Substitutions in a nanobody against the GlcT PRD domain

A loop phenylalanine, offering a broad aromatic face to pack against, marked the binding site on the PRD domain of Staphylococcus epidermidis GlcT. Every structure and binding effect described here was computed, and none was measured.

Target sequence: LGEDHVVQAVIESVNIINESGLITDDKNLVVALTDHIIYAYKRLKQHQMITNPFVIETKHLYSNAYNVARKVIDKLNKTLDVHFPEDEIGFIALHIASNSEKLSIH

Starting nanobody: EVQLVESGGGLVQPGGSLTLSCAASGFTIRDYIMAWYRQAPGKKRELVAGIRNKRLLSYMDSVKGRFTISRDNAKNSVYLQMNSLRAEDTAVYYCAALDINTGLYNYWGQGTLVTVSS

Modelled complex:
């Protein structure tokens, strides 16, 4: 895992999320995304399967966060030259939605 | 020491009910997705239900309407209310904690046996 690629992926992800207008605490999100992207990339390279039990439910409950997470994952796929499964969209969406206790059902 | 300890399993007749409990120690469940899995003899372990909070829950199709997952962060515990039990629900039930940051299950319990038999 190249550090430059991860830094680029985090910067791009934060930019996408900032442009969406959903963020209320940028610093905490950056830390969480950095850790998650590193782990997700390692899982994919090691062919580890993951299961996000809530992909469908997250799409309905946090639809705005889910749509932004899809854009993030699309960008990550290009930057890291990989193909993340939809389960990862769900986890990114949860990070966006969970970044603030005030995030509601959108 | 980190532990998840399941309890509440037992022998019950078809149509009966059981409540499973999972008590966590050594970490707080607040930040985890909590899940119940089950494994019947000769079968693969399968996800029964998962919970992040009271609005984000999921159930396998065959238990919807019969099972209810809940969590009590103050008691550091997760529950599975199982109603209208059927023979096919017979299995060892496991509690597990999914770390949202890593996407991996960090902790598993030892399991509690549920037997549904006439």
């Amino acid at each position: 895992l190249g550090e430059d690629h991860v830094v680029q992926a985090v910067i791009e992800s934060v930019n996408i999320i900032n442009e969406s207008g959903l963020i209320t605490d940028d610093k905490n999100l950056v830390v969480a995304l950095t850790d998650h992207i590193i782990y997700a990339y390692k899982r994919l390279k090691q062919h580890q399967m993951i299961t996000n039990p809530f992909v469908i439910e997250t799409k309905h409950l946090y639809s705005n966060a889910y749509n932004v997470a899809r854009k993030v994952i699309d960008k990550l796929n290009k930057t890291l030259d990989v193909h993340f499964p939809e389960d990862e969209i769900g986890f990114i969406a949860l990070h966006i939605a969970s970044n603030s206790e005030k995030l509601s059902i959108h | 020491e980190v532990q998840l300890v399941e309890s509440g399993g037992g022998l019950v007749q078809p149509g009966g009910s059981l409540t499973l409990s999972c008590a966590a120690s050594g970490f707080t469940i607040r930040d985890y997705i909590m899940a119940w899995y089950r494994q019947a003899p000769g079968k693969k372990r399968e996800l029964v239900a998962g919970i992040r909070n009271k609005r984000l829950l999921s159930y396998m199709d065959s238990v919807k309407g019969r099972f209810t997952i809940s969590r009590d962060n103050a008691k550091n515990s997760v529950y599975l209310q199982m109603n209208s039990l059927r023979a096919e629900d017979t299995a060892v039930y496991y509690c597990a904690a999914l770390d949202i940051n890593t996407g991996l299950y960090n902790y598993w319990g030892q399991g509690t046996l549920v037997t549904v038999s006439s």

Numbering ran sequentially along each chain, not by an antibody scheme. At the start, binder I33, R52, L56 and S58 surrounded that phenylalanine, target F54, while the binder's CDR3 stretched across target F91, H95, H36, Y39 and R43. Each round modified the best design so far, the incumbent.

In round 1, G50R+T102W was computed to be unfavorable. Binder G50 had grazed target F54, while T102 had rested on target Y39 and hydrogen-bonded through its backbone to R43. Both substitutions added bulk, but no reliable pose emerged to show whether either caused crowding.

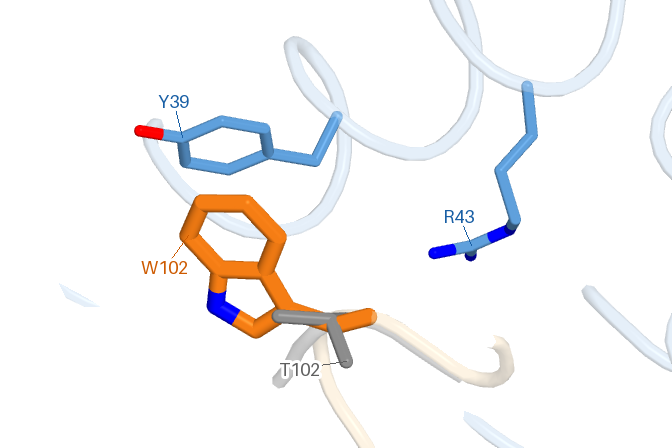
T102W beside target Y39 and R43, with the old side chain gray, the new one orange and target residues blue. Here and below, any dashes link polar atoms that lie close in one sampled model; some don't hold up in repeat predictions, and the text doesn't count them.

With L98M+N101W in round 2, the modelled interface deteriorated. Binder L98 had lain against target F91, and the N101 backbone had bonded to target H36. The variant could not be placed confidently, leaving the fate of both contacts unknown.

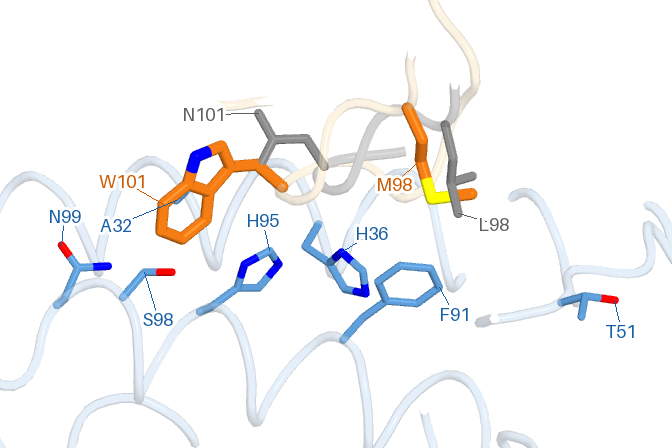
L98M and N101W near target H36, F91 and H95.

Round 3, G50F+T102Y, was also computed to be unfavorable. Aromatic rings replaced the small residues beside target F54 and Y39, and the pose was uncertain. Together with round 1, this suggested limited room at binder position 50, though that position was never changed alone.

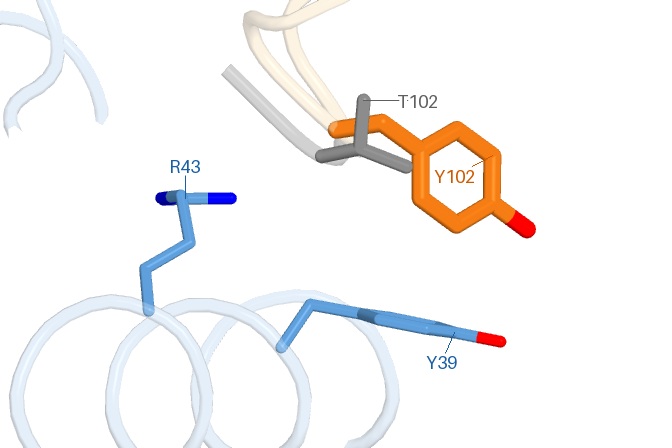
T102Y with target Y39 and R43.

L98F came alone in round 4, and the modelled interface deteriorated. Its contacts could not be trusted, but a rigid ring may have suited the space beside target F91 less well than branched leucine.

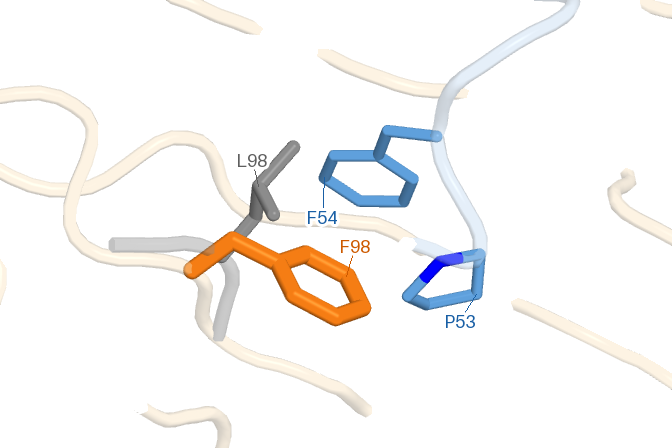
L98F near target P53 and F54, with the old binder laid onto the new pose.

Round 5, L57F+T102Y, left the modelled interface about level. Binder position 57 still only brushed target F54 and E57, and Y102 kept threonine's contacts with target Y39 and R43. Elsewhere, binder N53 reached target I105, while binder I100 lost its hold on target H36 and H95. Tyrosine's tolerance here pointed suspicion at G50F in round 3.

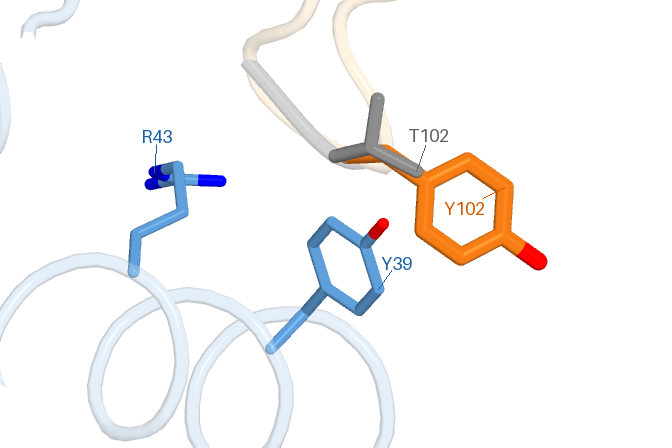
T102Y alongside target Y39 and R43.

The single substitution of round 6, L56R, was computed to be unfavorable. Leucine had nestled among target F54, E57, L61 and L94. Arginine gave no dependable pose; its charge was probably costly in this mostly hydrophobic patch, despite the nearby glutamate.

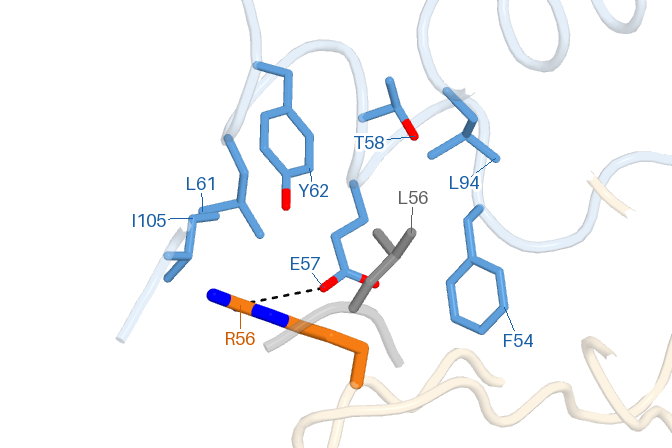
L56R among target F54, E57, L61 and L94.

L57I+N106L, in round 7, was computed to be neutral. Binder position 57 stayed at the margin, and position 106 had no steady target contact before or after. Binder L56 lost its packing against target L61 without evident cost.

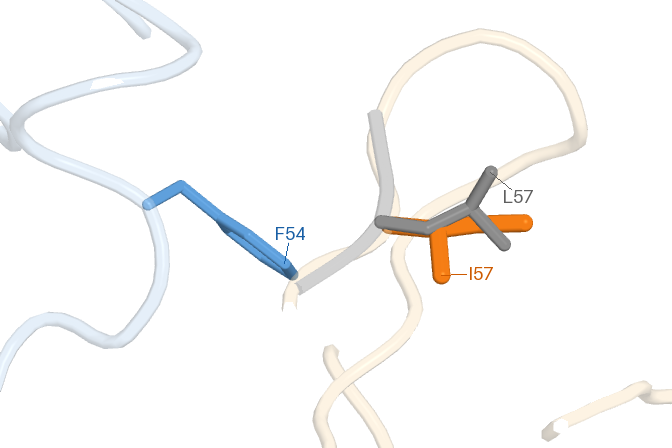
L57I beside target F54.

In round 8, L98Y+L104K made the modelled interface deteriorate. The leucines had touched target F91 and R43, respectively, and the new placement was unreliable. Tyrosine may have shared phenylalanine's poor fit, and lysine may have been repelled by the target arginine.

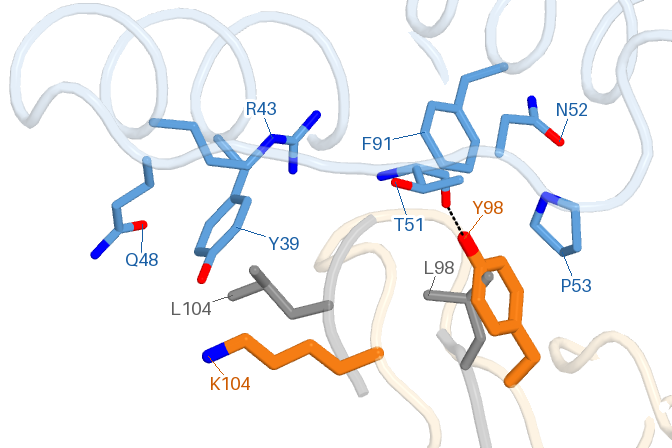
L98Y and L104K with target Y39, R43, P53 and F91.

S58L+I100H followed in round 9 and was computed to be strongly unfavorable. Binder S58 had touched target F54 and hydrogen-bonded to E57 and the P53 backbone, while binder I100 had leaned on target H95. Leucine removed a small hydrogen-bonding side chain, and histidine replaced a nonpolar one. Without a trustworthy pose or separate variants, either could have been responsible.

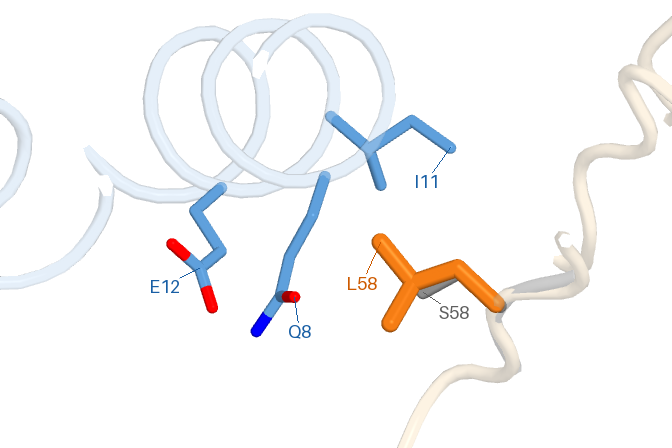
S58L near target Q8, I11 and E12, with the old binder laid onto the new pose.

Round 10 paired R55I+I100L, with little computed effect. Binder L100 kept the backbone bond to target H36 and packed against F91 and L94 as well as H95. However, binder I55 only skimmed target L61, binder L56 stopped packing there, and binder S58 lost its hydrogen bond to target E57. Gains and losses may have cancelled.

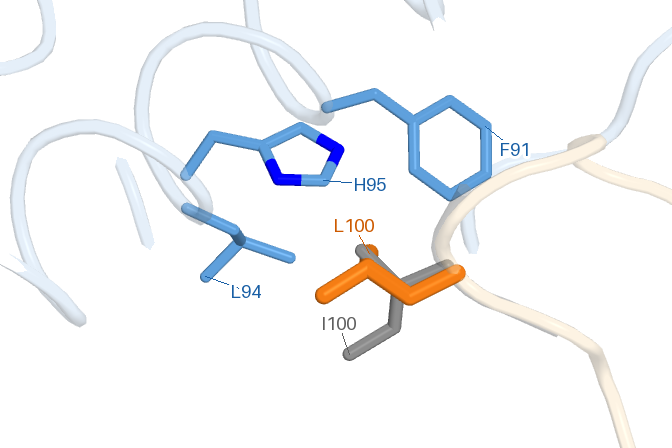
I100L with target F91, L94 and H95.

After I100L+T102D in round 11, the modelled interface was again no better or worse. Leucine made the same broader contacts and added a backbone bond to target H95, while aspartate preserved the contacts with target Y39 and R43. The contacts did not explain the lack of benefit.

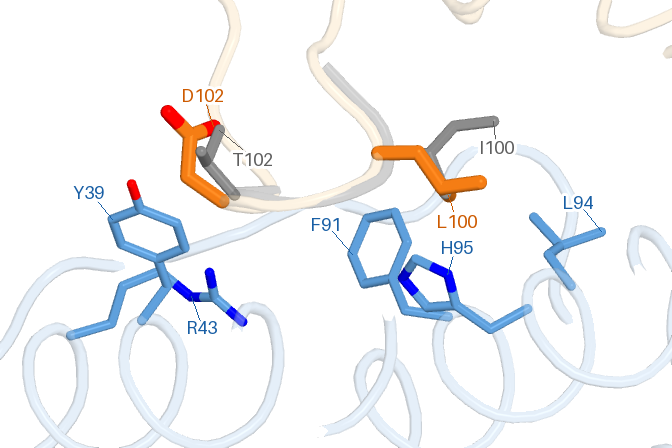
I100L and T102D with target Y39, R43, F91, L94 and H95.

R55A, in round 12, was computed to be unfavorable. Arginine had lain against target L61, and the alanine variant had no secure pose. Since isoleucine had been tolerated in round 10, lost size seemed a likelier cause than lost charge.

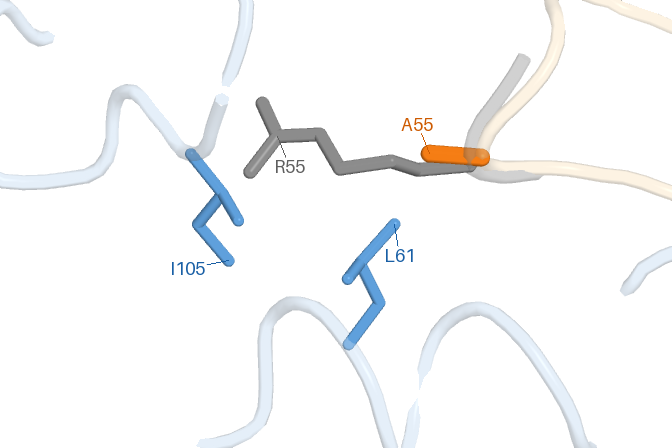
R55A near target L61 and I105.

Under R52M in round 13, the modelled interface held steady. Methionine retained the packing on target F54 and reached I105, suggesting that a long side chain could serve without a charge. Binder R55 lost its packing against target L61. The starting design remained the incumbent.

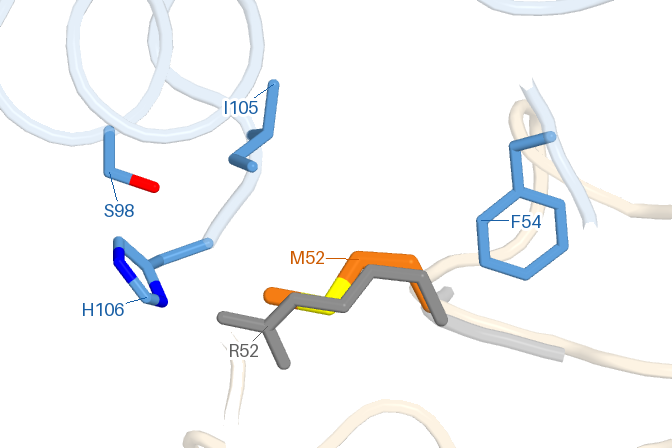
R52M beside target F54, S98 and I105.

With T102I+L104E in round 14, the modelled interface improved. Binder L104 had merely rested against target R43, whereas E104 formed a salt bridge with it and packed against Y39. Binder I102 kept threonine's contacts, and I100 exchanged its H36 bond and H95 packing on the target for contact with L94. Charge pairing was the likeliest source of the gain, though neither substitution was isolated. Both entered the incumbent.

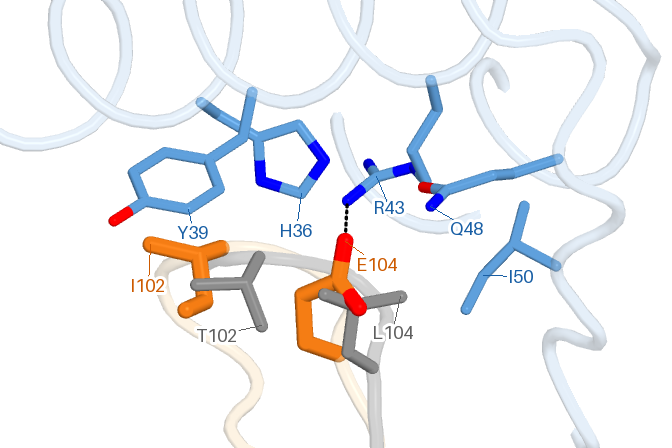
T102I and L104E with target Y39, R43 and Q48.

Round 15, L57T+I102T, was computed to be favorable. Binder T57 remained peripheral, and the restored T102 still engaged target Y39 and R43. Binder N101 gained a backbone-to-backbone bond with target H36, while binder G103 lost a backbone bond to target R43. These shifts did not clearly explain the gain, but isoleucine at 102 was evidently dispensable. The incumbent now carried L57T+L104E.

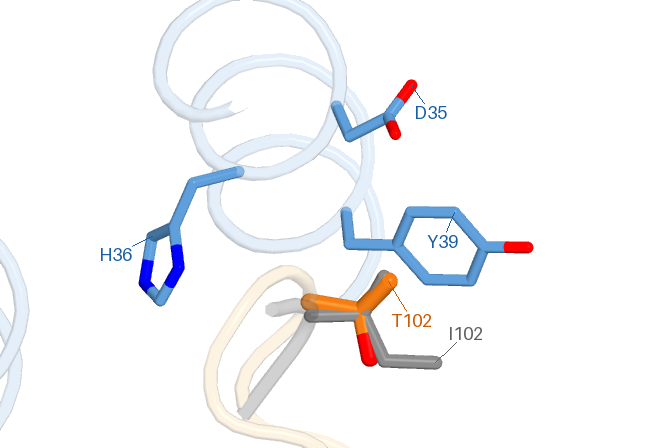
I102T near target D35, H36 and Y39.

R55V+T57I made little computed difference in round 16 and was not kept. Valine settled against target L61, which arginine by then only grazed, again suggesting that binder position 55 needed no charge. Binder I57 stayed at the edge of the site.

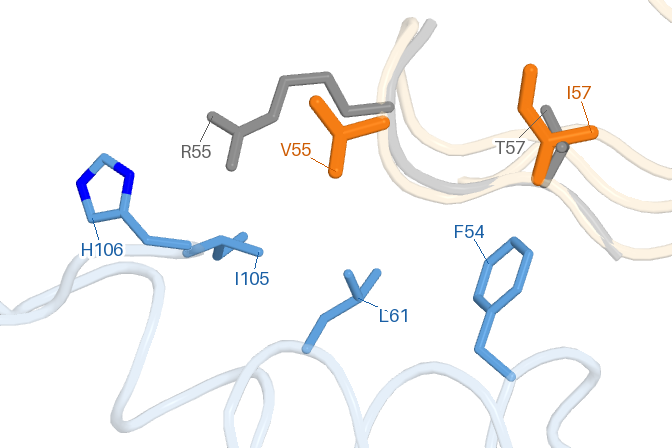
R55V and T57I with target F54, L61 and I105.

In round 17, I100L alone improved the modelled interface and joined the incumbent. Isoleucine had been contributing a backbone bond to target H95. Leucine kept it, added another to H36, and packed against target F91, L94 and H95. Branching one carbon farther from the backbone probably fitted this hollow better. The partner substitutions or the earlier background may have masked that benefit in rounds 10 and 11.

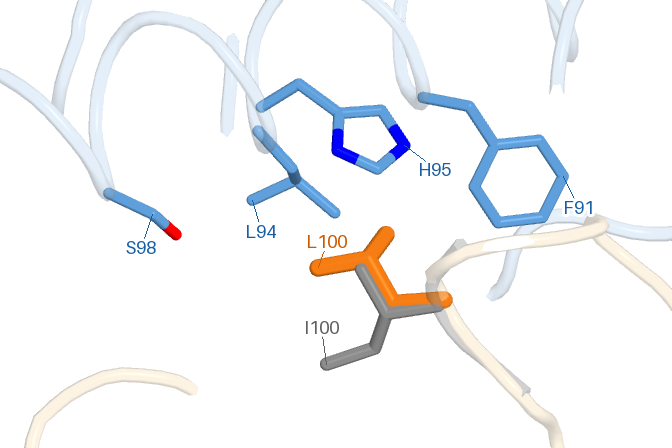
I100L among target F91, L94, H95 and S98.

Round 18, I51F, was computed to be neutral and was not adopted. Both side chains made only glancing contact with target F54. Small gains elsewhere, such as binder R55 against target H106, came with losses that included binder R52's hydrogen bond to target S98.

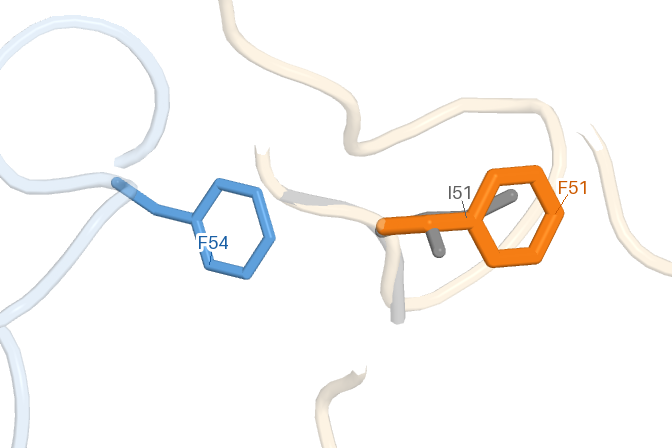
I51F beside target F54.

The best design overall was the incumbent from round 17, carrying L57T+I100L+L104E. It was computed to be far more favorable than the start, with a confidently predicted interface.

Final nanobody: EVQLVESGGGLVQPGGSLTLSCAASGFTIRDYIMAWYRQAPGKKRELVAGIRNKRLTSYMDSVKGRFTISRDNAKNSVYLQMNSLRAEDTAVYYCAALDLNTGEYNYWGQGTLVTVSS

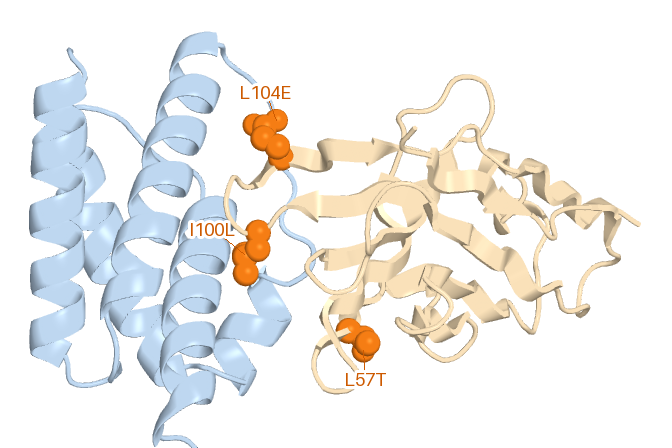
The final complex, with the target pale blue, the binder pale orange and side chains that differ from the start as orange spheres.

The predictions favored a binder that enclosed target F54 with nonpolar I33 and L56, a long side chain at 52, and a small S58 that also bonded to the target P53 backbone. In CDR3 they favored leucines at 98 and 100 against target F91, with L100 extending to L94 and H95, and glutamate at 104 opposite target R43 and Q48. The backbone of binder residues 100 to 102 supplied hydrogen bonds to target H36, H95 and R43, which may explain why position 102 accepted varied side chains. Peripheral binder position 57 was also permissive.

The predictions disfavored arginine at binder position 56, phenylalanine at 98 and shortening 55 to alanine. On the weaker evidence of paired substitutions, they also argued against bulk at 50, methionine or tyrosine at 98, tryptophan at 101, lysine at 104 and, most strongly, S58L+I100H.